# Side-chain changes in a minibinder against a DUF2487 protein

The starting design is a 65-residue minibinder that rests its second and third helices against the DUF2487 domain-containing protein of Caldibacillus debilis. Structures and effects on binding are all computed; none comes from an experiment.

Target sequence: MRWTAKDAALFVGERKYVDTLLIPFVPVTFGEGAKEAANSGEFVEILGHLLEKQFKGRVLLLPPYTYFAEFPGEKRRRLLDEWLHPVREADFRFVFFLSSDRSWKELLSDEDGEFLWVPSVPLEHLDEQNKRAIMENQAGQLLNIFVEKWQKAEISS

Starting binder sequence: SLEEMKEGIEEELRELGIDLSDPKYSPERVERFARAFSSLIPNPSKEDIRKLVRFMIEAYEEDDQ

This is the structural model for those sequences.
């Protein structure tokens, strides 16, 4: 499920099927590193779409959480906490965060959800075949994490 | 079980006249969908599978924009 008017209507009508939230993290800066931040965000969004497509129906892919890369970690954590309030109240059984920024590992906890880190790859120099192969391989590795998390929760219920 | 879910989905798709050679409903995609929902609905009734397949079809319509 993506955040479109059609999918949002389906989500509201069929909530019991859509128990997993996927939140891409996208860095922004207007200074030095803008190109790397944009590539990181582009990579994460492509990967998020591939993951949602593979688990079409059970996973709701949100629009990216946008953060400023130059903010210190304490400020980034505080802003995320405020943004997560309605997410926590929505009672999604599973929440996954997707980022190519490893610094979020130190800022997130298991109580927030599952952190999926993937190192970004410069996309502009890849042909379509190599880009597709890299992205599909990364998505394939992450798919197993979703299935394992879902299966563990079934055993404990 | 995963196999019961997968077989039930494929049977319901055939009863609806959906061609499983369509990439949207390939055996690989049906298996992935079954894997996603088998833990959510561990003991699916025939009615549960029918409703789930209707949900799957609606969810997949977004890909055809």
């Amino acid at each position: 499920m993506r955040w479109t008017a059609k999918d949002a209507a389906l989500f509201v009508g069929e909530r019991k099927y859509v128990d997993t939230l996927l939140i891409p993290f996208v860095p922004v800066t207007f200074g030095e590193g803008a190109k790397e931040a944009a590539n990181s965000g582009e990579f994460v969004e492509i990967l998020g779409h591939l993951l949602e497509k593979q688990f079409k129906g059970r996973v709701l892919l949100l629009p990216p959480y946008t953060y400023f890369a130059e903010f210190p970690g304490e400020k980034r954590r505080r802003l995320l906490d405020e943004w997560l309030h309605p997410v926590r109240e929505a009672d999604f059984r599973f929440v996954f965060f997707l980022s190519s920024d490893r610094s979020w590992k130190e800022l997130l906890s298991d109580e927030d959800g599952e952190f999926l880190w993937v190192p970004s790859v410069p996309l502009e120099h890849l042909d379509e075949q190599n880009k597709r192969a890299i992205m599909e391989n990364q998505a394939g590795q992450l798919l197993n994490i979703f299935v394992e998390k879902w299966q563990k929760a079934e055993i404990s219920s | 079980s995963l196999e019961e879910m997968k077989e039930g989905i494929e049977e319901e798709l055939r009863e609806l006249g959906i061609d499983l050679s369509d990439p949207k409903y390939s055996p690989e995609r049906v298996e992935r969908f079954a894997r996603a929902f088998s833990s959510l609905i561990p003991n699916p009734s025939k009615e549960d599978i029918r409703k789930l397949v209707r949900f799957m079809i609606e969810a997949y319509e977004e890909d055809d924009q």

On binder helix 2, A36 lies against target F55 and W150, S39 hydrogen-bonds to target R58, and F37 and L40 flank that same arginine. On helix 3, binder F55 lies among target M1, L10, E14, Y17 and G57. Each trial changes the parent, meaning the best binder so far.

Trial 1. With R32H/F55P/D63P, the predicted hold on the target loosens greatly. No reliable pose emerges. In the parent, binder R32 hydrogen-bonds to target Q54, and D63 only grazes the target. Proline at 55 removes a well-surrounded ring and probably disrupts helix 3, though its share of the loss is not isolated.

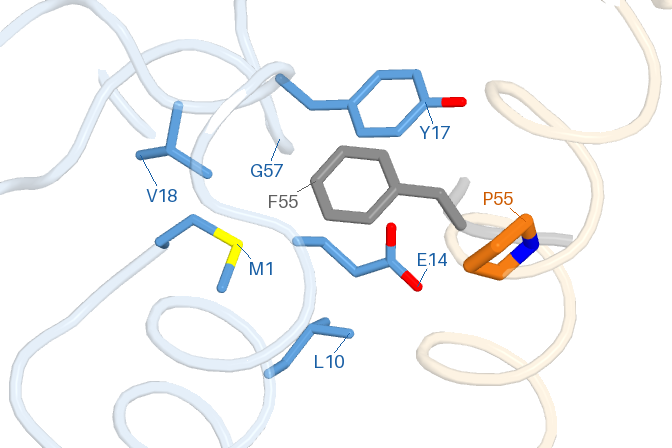
F55P beside target M1, L10, E14, Y17 and G57, with the old side chain gray, the new one orange and target residues blue. The close-ups each come from a single predicted structure, whose polar contacts are dashed; only those that persist from model to model count as bonds in the text.

Trial 2. After A36E/S39P, the binder is expected to show a large loss in affinity, and its placement is uncertain. Glutamate probably crowds the space that alanine occupies against target F55 and W150. Proline removes the hydroxyl that bonds to target R58 and may distort helix 2.

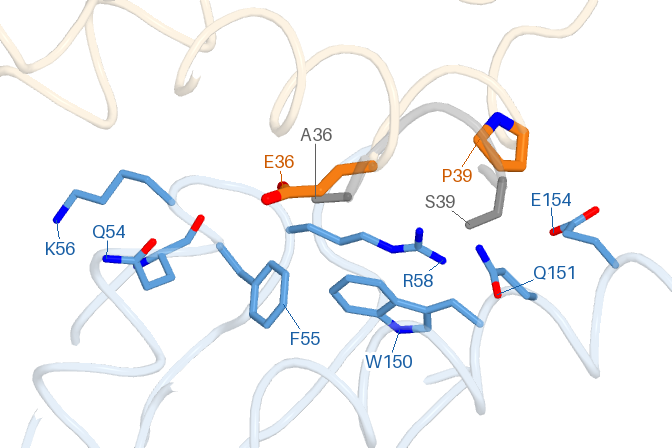
A36E/S39P with target F55, R58, W150 and E154.

Trial 3. As for F55Y/Q65D, the binder ends up binding better in the model. Tyrosine keeps the neighbors of phenylalanine and adds a hydrogen bond to the backbone of target G57. Position 65 has no steady contact before or after, so the new hydroxyl is the likelier cause. Both changes are carried forward.

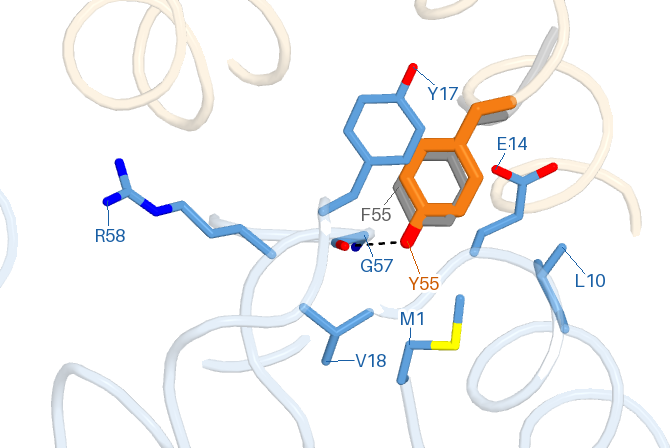
F55Y among target M1, L10, E14, Y17 and G57.

Trial 4. Judged against the parent, F33I/Y55R confers greatly diminished predicted binding. Binder R55 forms a salt bridge with target E14 but gives up the ring's contacts with target M1, L10, Y17 and G57, and the pose shifts. Position 33 stays marginal. An ion pair seems a poor exchange for a fitted ring.

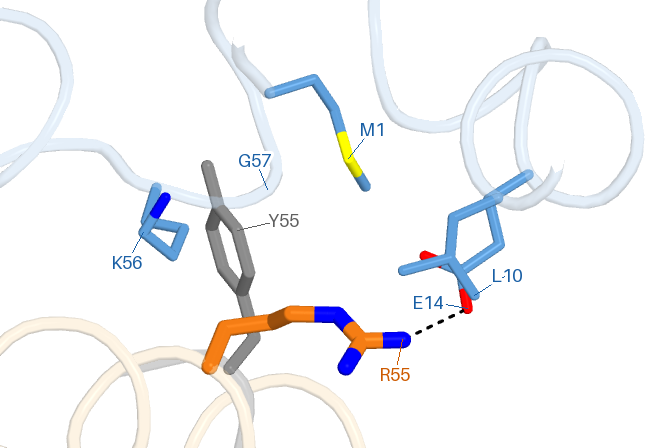
Y55R with target M1, L10, E14, K56 and G57.

Trial 5. With F33D/L40E, the modelled hold weakens sharply, and no dependable pose is found. Binder L40 lies against target Y17 and R58 in the parent, and glutamate would bring negative charge near target D19. F33 hardly reaches the target, so aspartate there may instead disturb the binder's own fold.

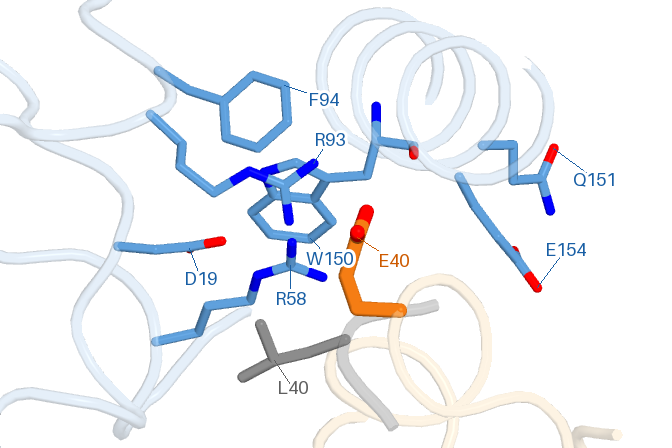
L40E near target D19, R58 and W150.

Trial 6. After E7R/F37M/A59L, the binder is predicted to lose much affinity. In the parent, binder F37 covers target Y17, G57 and R58, A59 makes only glancing contacts, and E7 makes no steady ones. Flexible methionine may replace the ring poorly, but without a trustworthy pose the cause stays open.

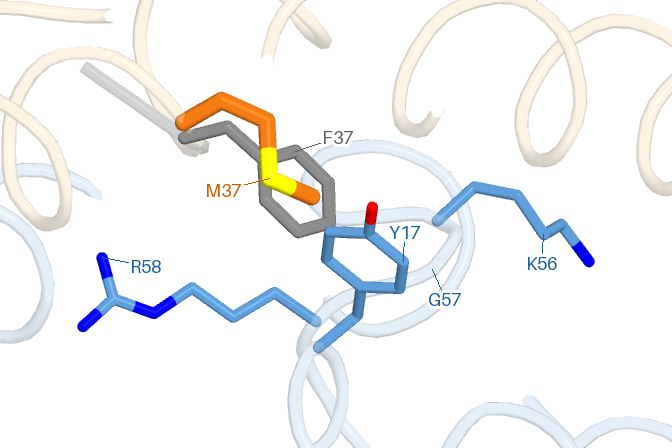
F37M beside target Y17, G57 and R58.

Trial 7. As for R32Q/L52Y/Y55V, the binder ends up binding far worse by prediction, with no settled placement. Valine lacks both the reach and the hydroxyl of tyrosine. The other changes may contribute, since binder R32 meets target Q54 and a ring at 52 could crowd target Y17.

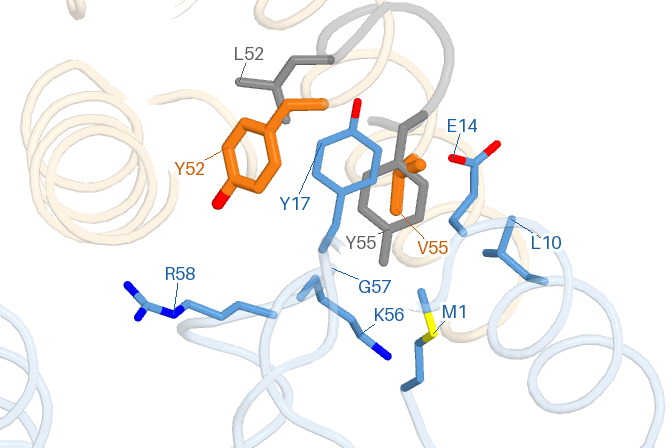
Y55V/L52Y with target L10, E14, Y17 and G57.

Trial 8. Against the parent, K51L/E58R confers much weaker computed binding. Binder E58 touches target L10 and sits near the like-charged target E14. Its replacement pairs with target D7 instead, close to the positive target K6 and K56. Binder L51 gains contact with target Y17 while binder F37 and L52 lose theirs, suggesting a costly rearrangement.

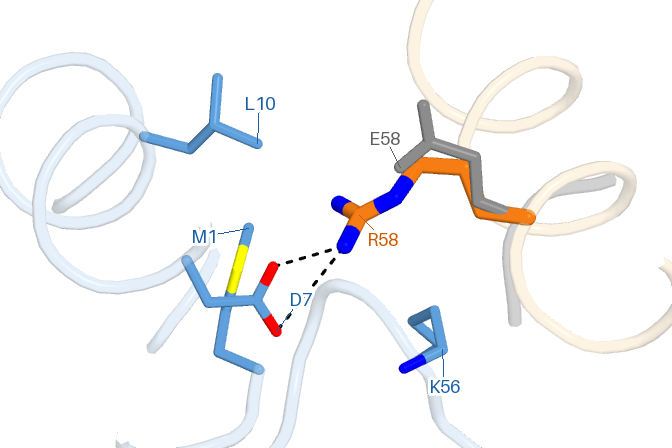
E58R with target M1, D7, L10 and K56.

Trial 9. With E58R/A59L, the predicted hold tightens. Binder R58 now keeps the contact with target L10 and forms a salt bridge with target E14, turning repulsion into attraction. Leucine at 59 fills out against target M1, L10, K56 and G57. Each change also appears in an earlier losing combination, so their context evidently matters. Both enter the parent.

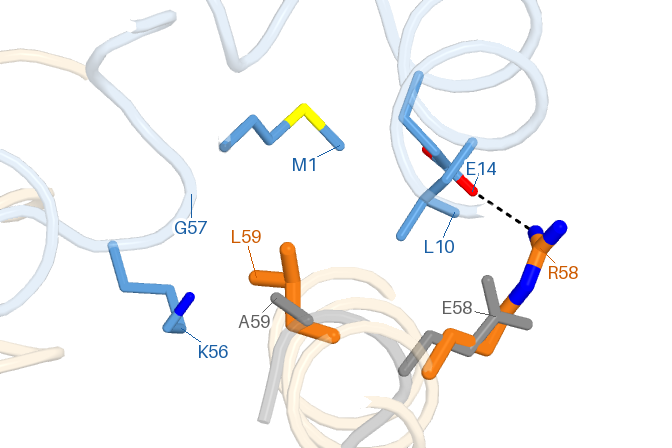
A59L/E58R among target M1, L10, E14, K56 and G57.

Trial 10. After F37Q/L40R/E61A, the binder is expected roughly to match the parent in affinity. Glutamine only brushes the surface that binder F37 covers. Arginine at 40 keeps leucine's contacts, hydrogen-bonds to the backbone of target Y17 and pairs with target D19, although it approaches target R58. Position 61 makes no steady contact. Gains and losses may cancel, and the parent stays.

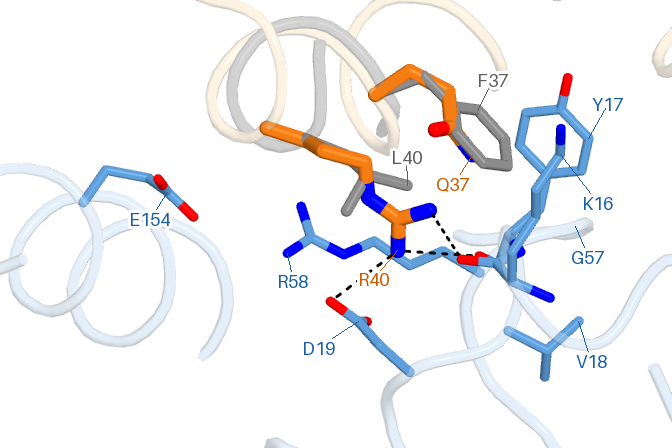
L40R/F37Q with target Y17, D19, G57 and R58.

Trial 11. As for R32W/K51I/R58K, the modelled binder ends up binding worse. Tryptophan extends position 32 from target Q54 to target F55 and L143, and isoleucine removes a positive charge near target K16. However, lysine at 58 loses the salt bridge to target E14, and binder Y55 and L59 each lose a nonpolar neighbor. These losses plausibly outweigh the gains.

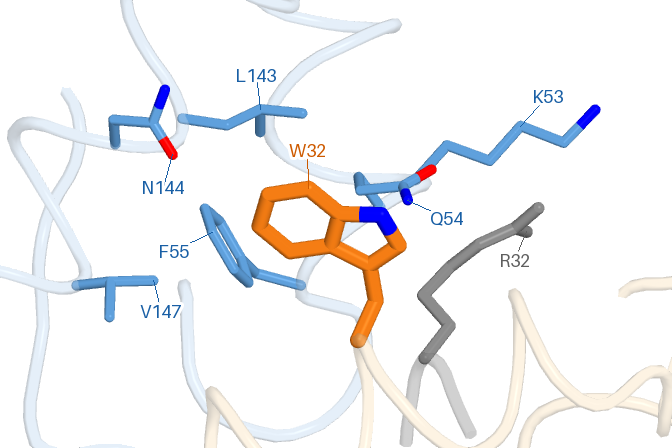
R32W beside target Q54, F55 and L143.

Trial 12. Relative to the parent, L2F/S39T/E62D confers improved predicted binding. Threonine preserves serine's hydrogen bond to target R58 and contact with target W150, while also reaching target Q151. The shorter binder D62 still touches target K6 but no longer sits close to the acidic target D7. Either could help, whereas position 2 stays off the interface. All three are kept.

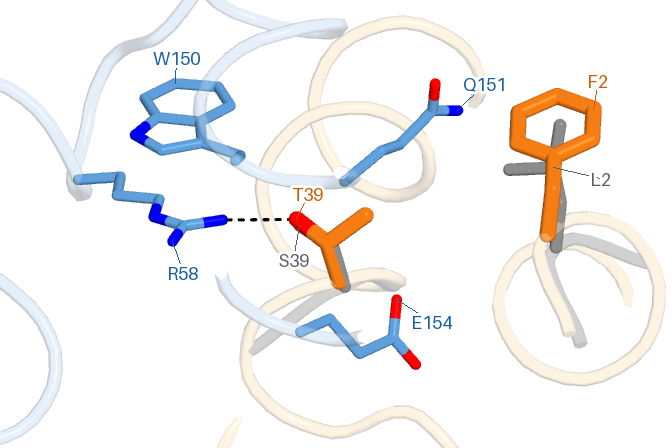
S39T/L2F, shown with target R58, W150, Q151 and E154.

Trial 13. With F37D/I41F/Y55W, the computed hold slackens greatly. Tryptophan retains tyrosine's contacts, including the bond to target G57, and binder F41 gains contact with target Y17. Aspartate at 37 loses target Y17 and G57 and scarcely meets target R58. Putting a charge in place of that ring is a plausible cause, although the larger residues may also cost something.

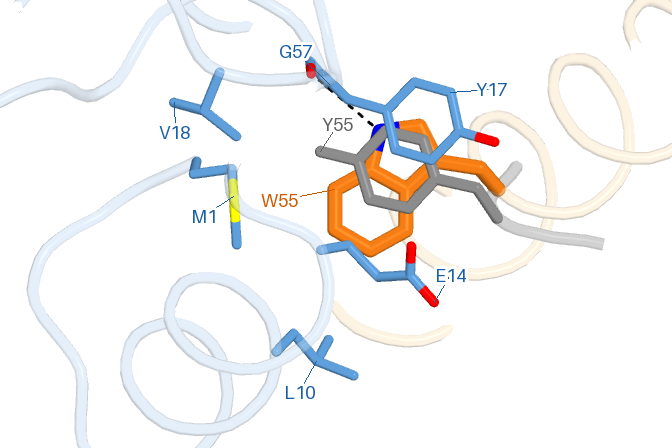
Y55W among target M1, L10, E14, Y17 and G57.

Trial 14. After K6L/D19S/E31R, the binder is predicted to gain affinity. None of these binder positions steadily touches the target, so their contacts do not explain the result. Elsewhere, binder D63 gains a salt bridge with target R2, and binder D65 a backbone hydrogen bond with target K53. The changes are carried forward.

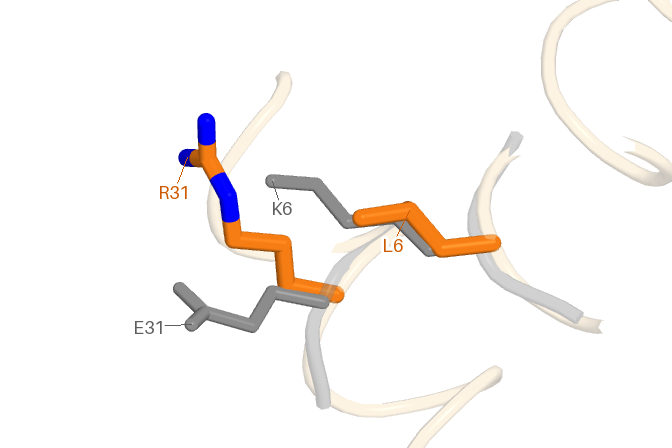
K6L/E31R, with no target residue near enough to be drawn.

Trial 15. As for T39L/L59N, the binder is modelled as binding far worse. Leucine at 39 still meets target W150 and Q151 but cannot hydrogen-bond to target R58. Asparagine at 59 keeps only target K56, and binder D63 loses its salt bridges. Each site seems to have received the polarity that suits the other.

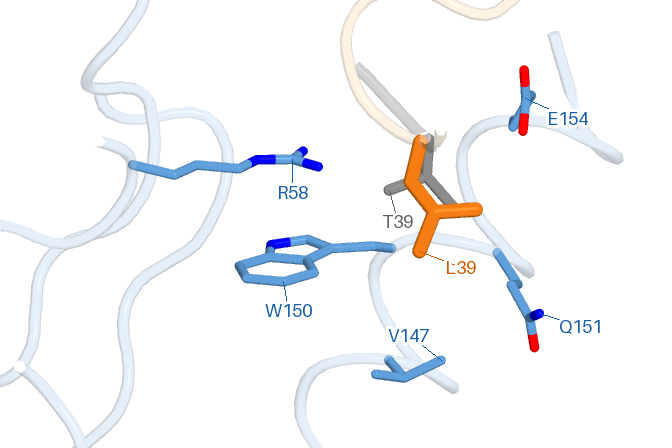
T39L with target R58, W150 and Q151.

Trial 16. Compared with the parent, L40I/L52M/D65E confers greatly reduced predicted binding. Isoleucine, branched nearer the backbone, keeps target R58 but loses target Y17. Methionine at 52 still meets that tyrosine, while binder E65 loses the backbone hydrogen bond to target K53. These modest contact changes only partly explain so large a loss.

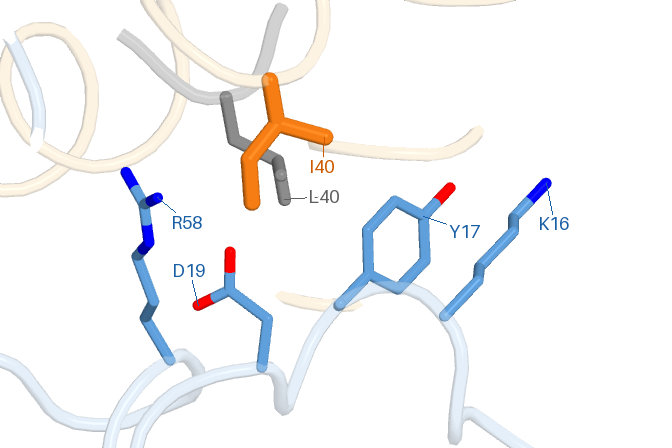
L40I beside target Y17, D19 and R58.

The best design comes from trial 14 and carries L2F/K6L/D19S/E31R/S39T/F55Y/E58R/A59L/E62D/Q65D. It has a confidently modelled interface and is predicted to bind far better than the start.

Final binder sequence: SFEEMLEGIEEELRELGISLSDPKYSPERVRRFARAFSTLIPNPSKEDIRKLVRYMIRLYEDDDD

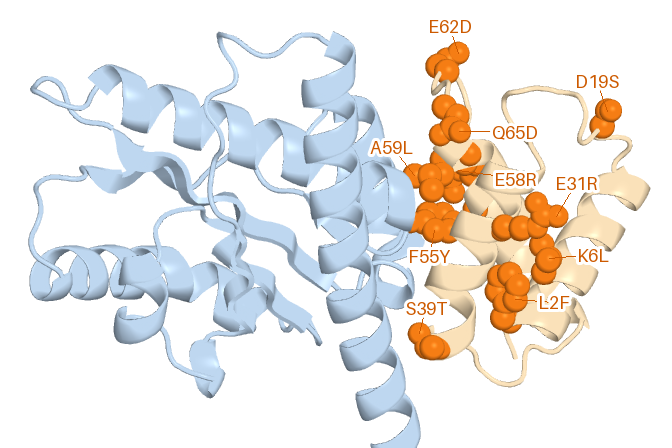
The final complex, with the target pale blue, the binder pale orange and side chains that differ from the start as orange spheres.

Because the changes come in groups, single-position preferences remain inferences. On binder helix 3, the predictions favor a tyrosine at 55 that lies against target L10, E14 and Y17 and bonds to the backbone of target G57. Beside it they favor arginine at 58, paired with target E14, together with leucine at 59 against target M1 and L10. The acidic binder tail complements target R2 and K56.

On helix 2, they favor alanine at 36 and a small hydroxyl-bearing residue at 39, preferably threonine, bonded to target R58. Binder F37 and L40 cover target Y17 and R58, although glutamine and arginine together are tolerated there. The predictions argue against prolines in these helices, acids at 36, 37 or 40, loss of the ring at 55 or the hydroxyl at 39, and a small polar residue at 59.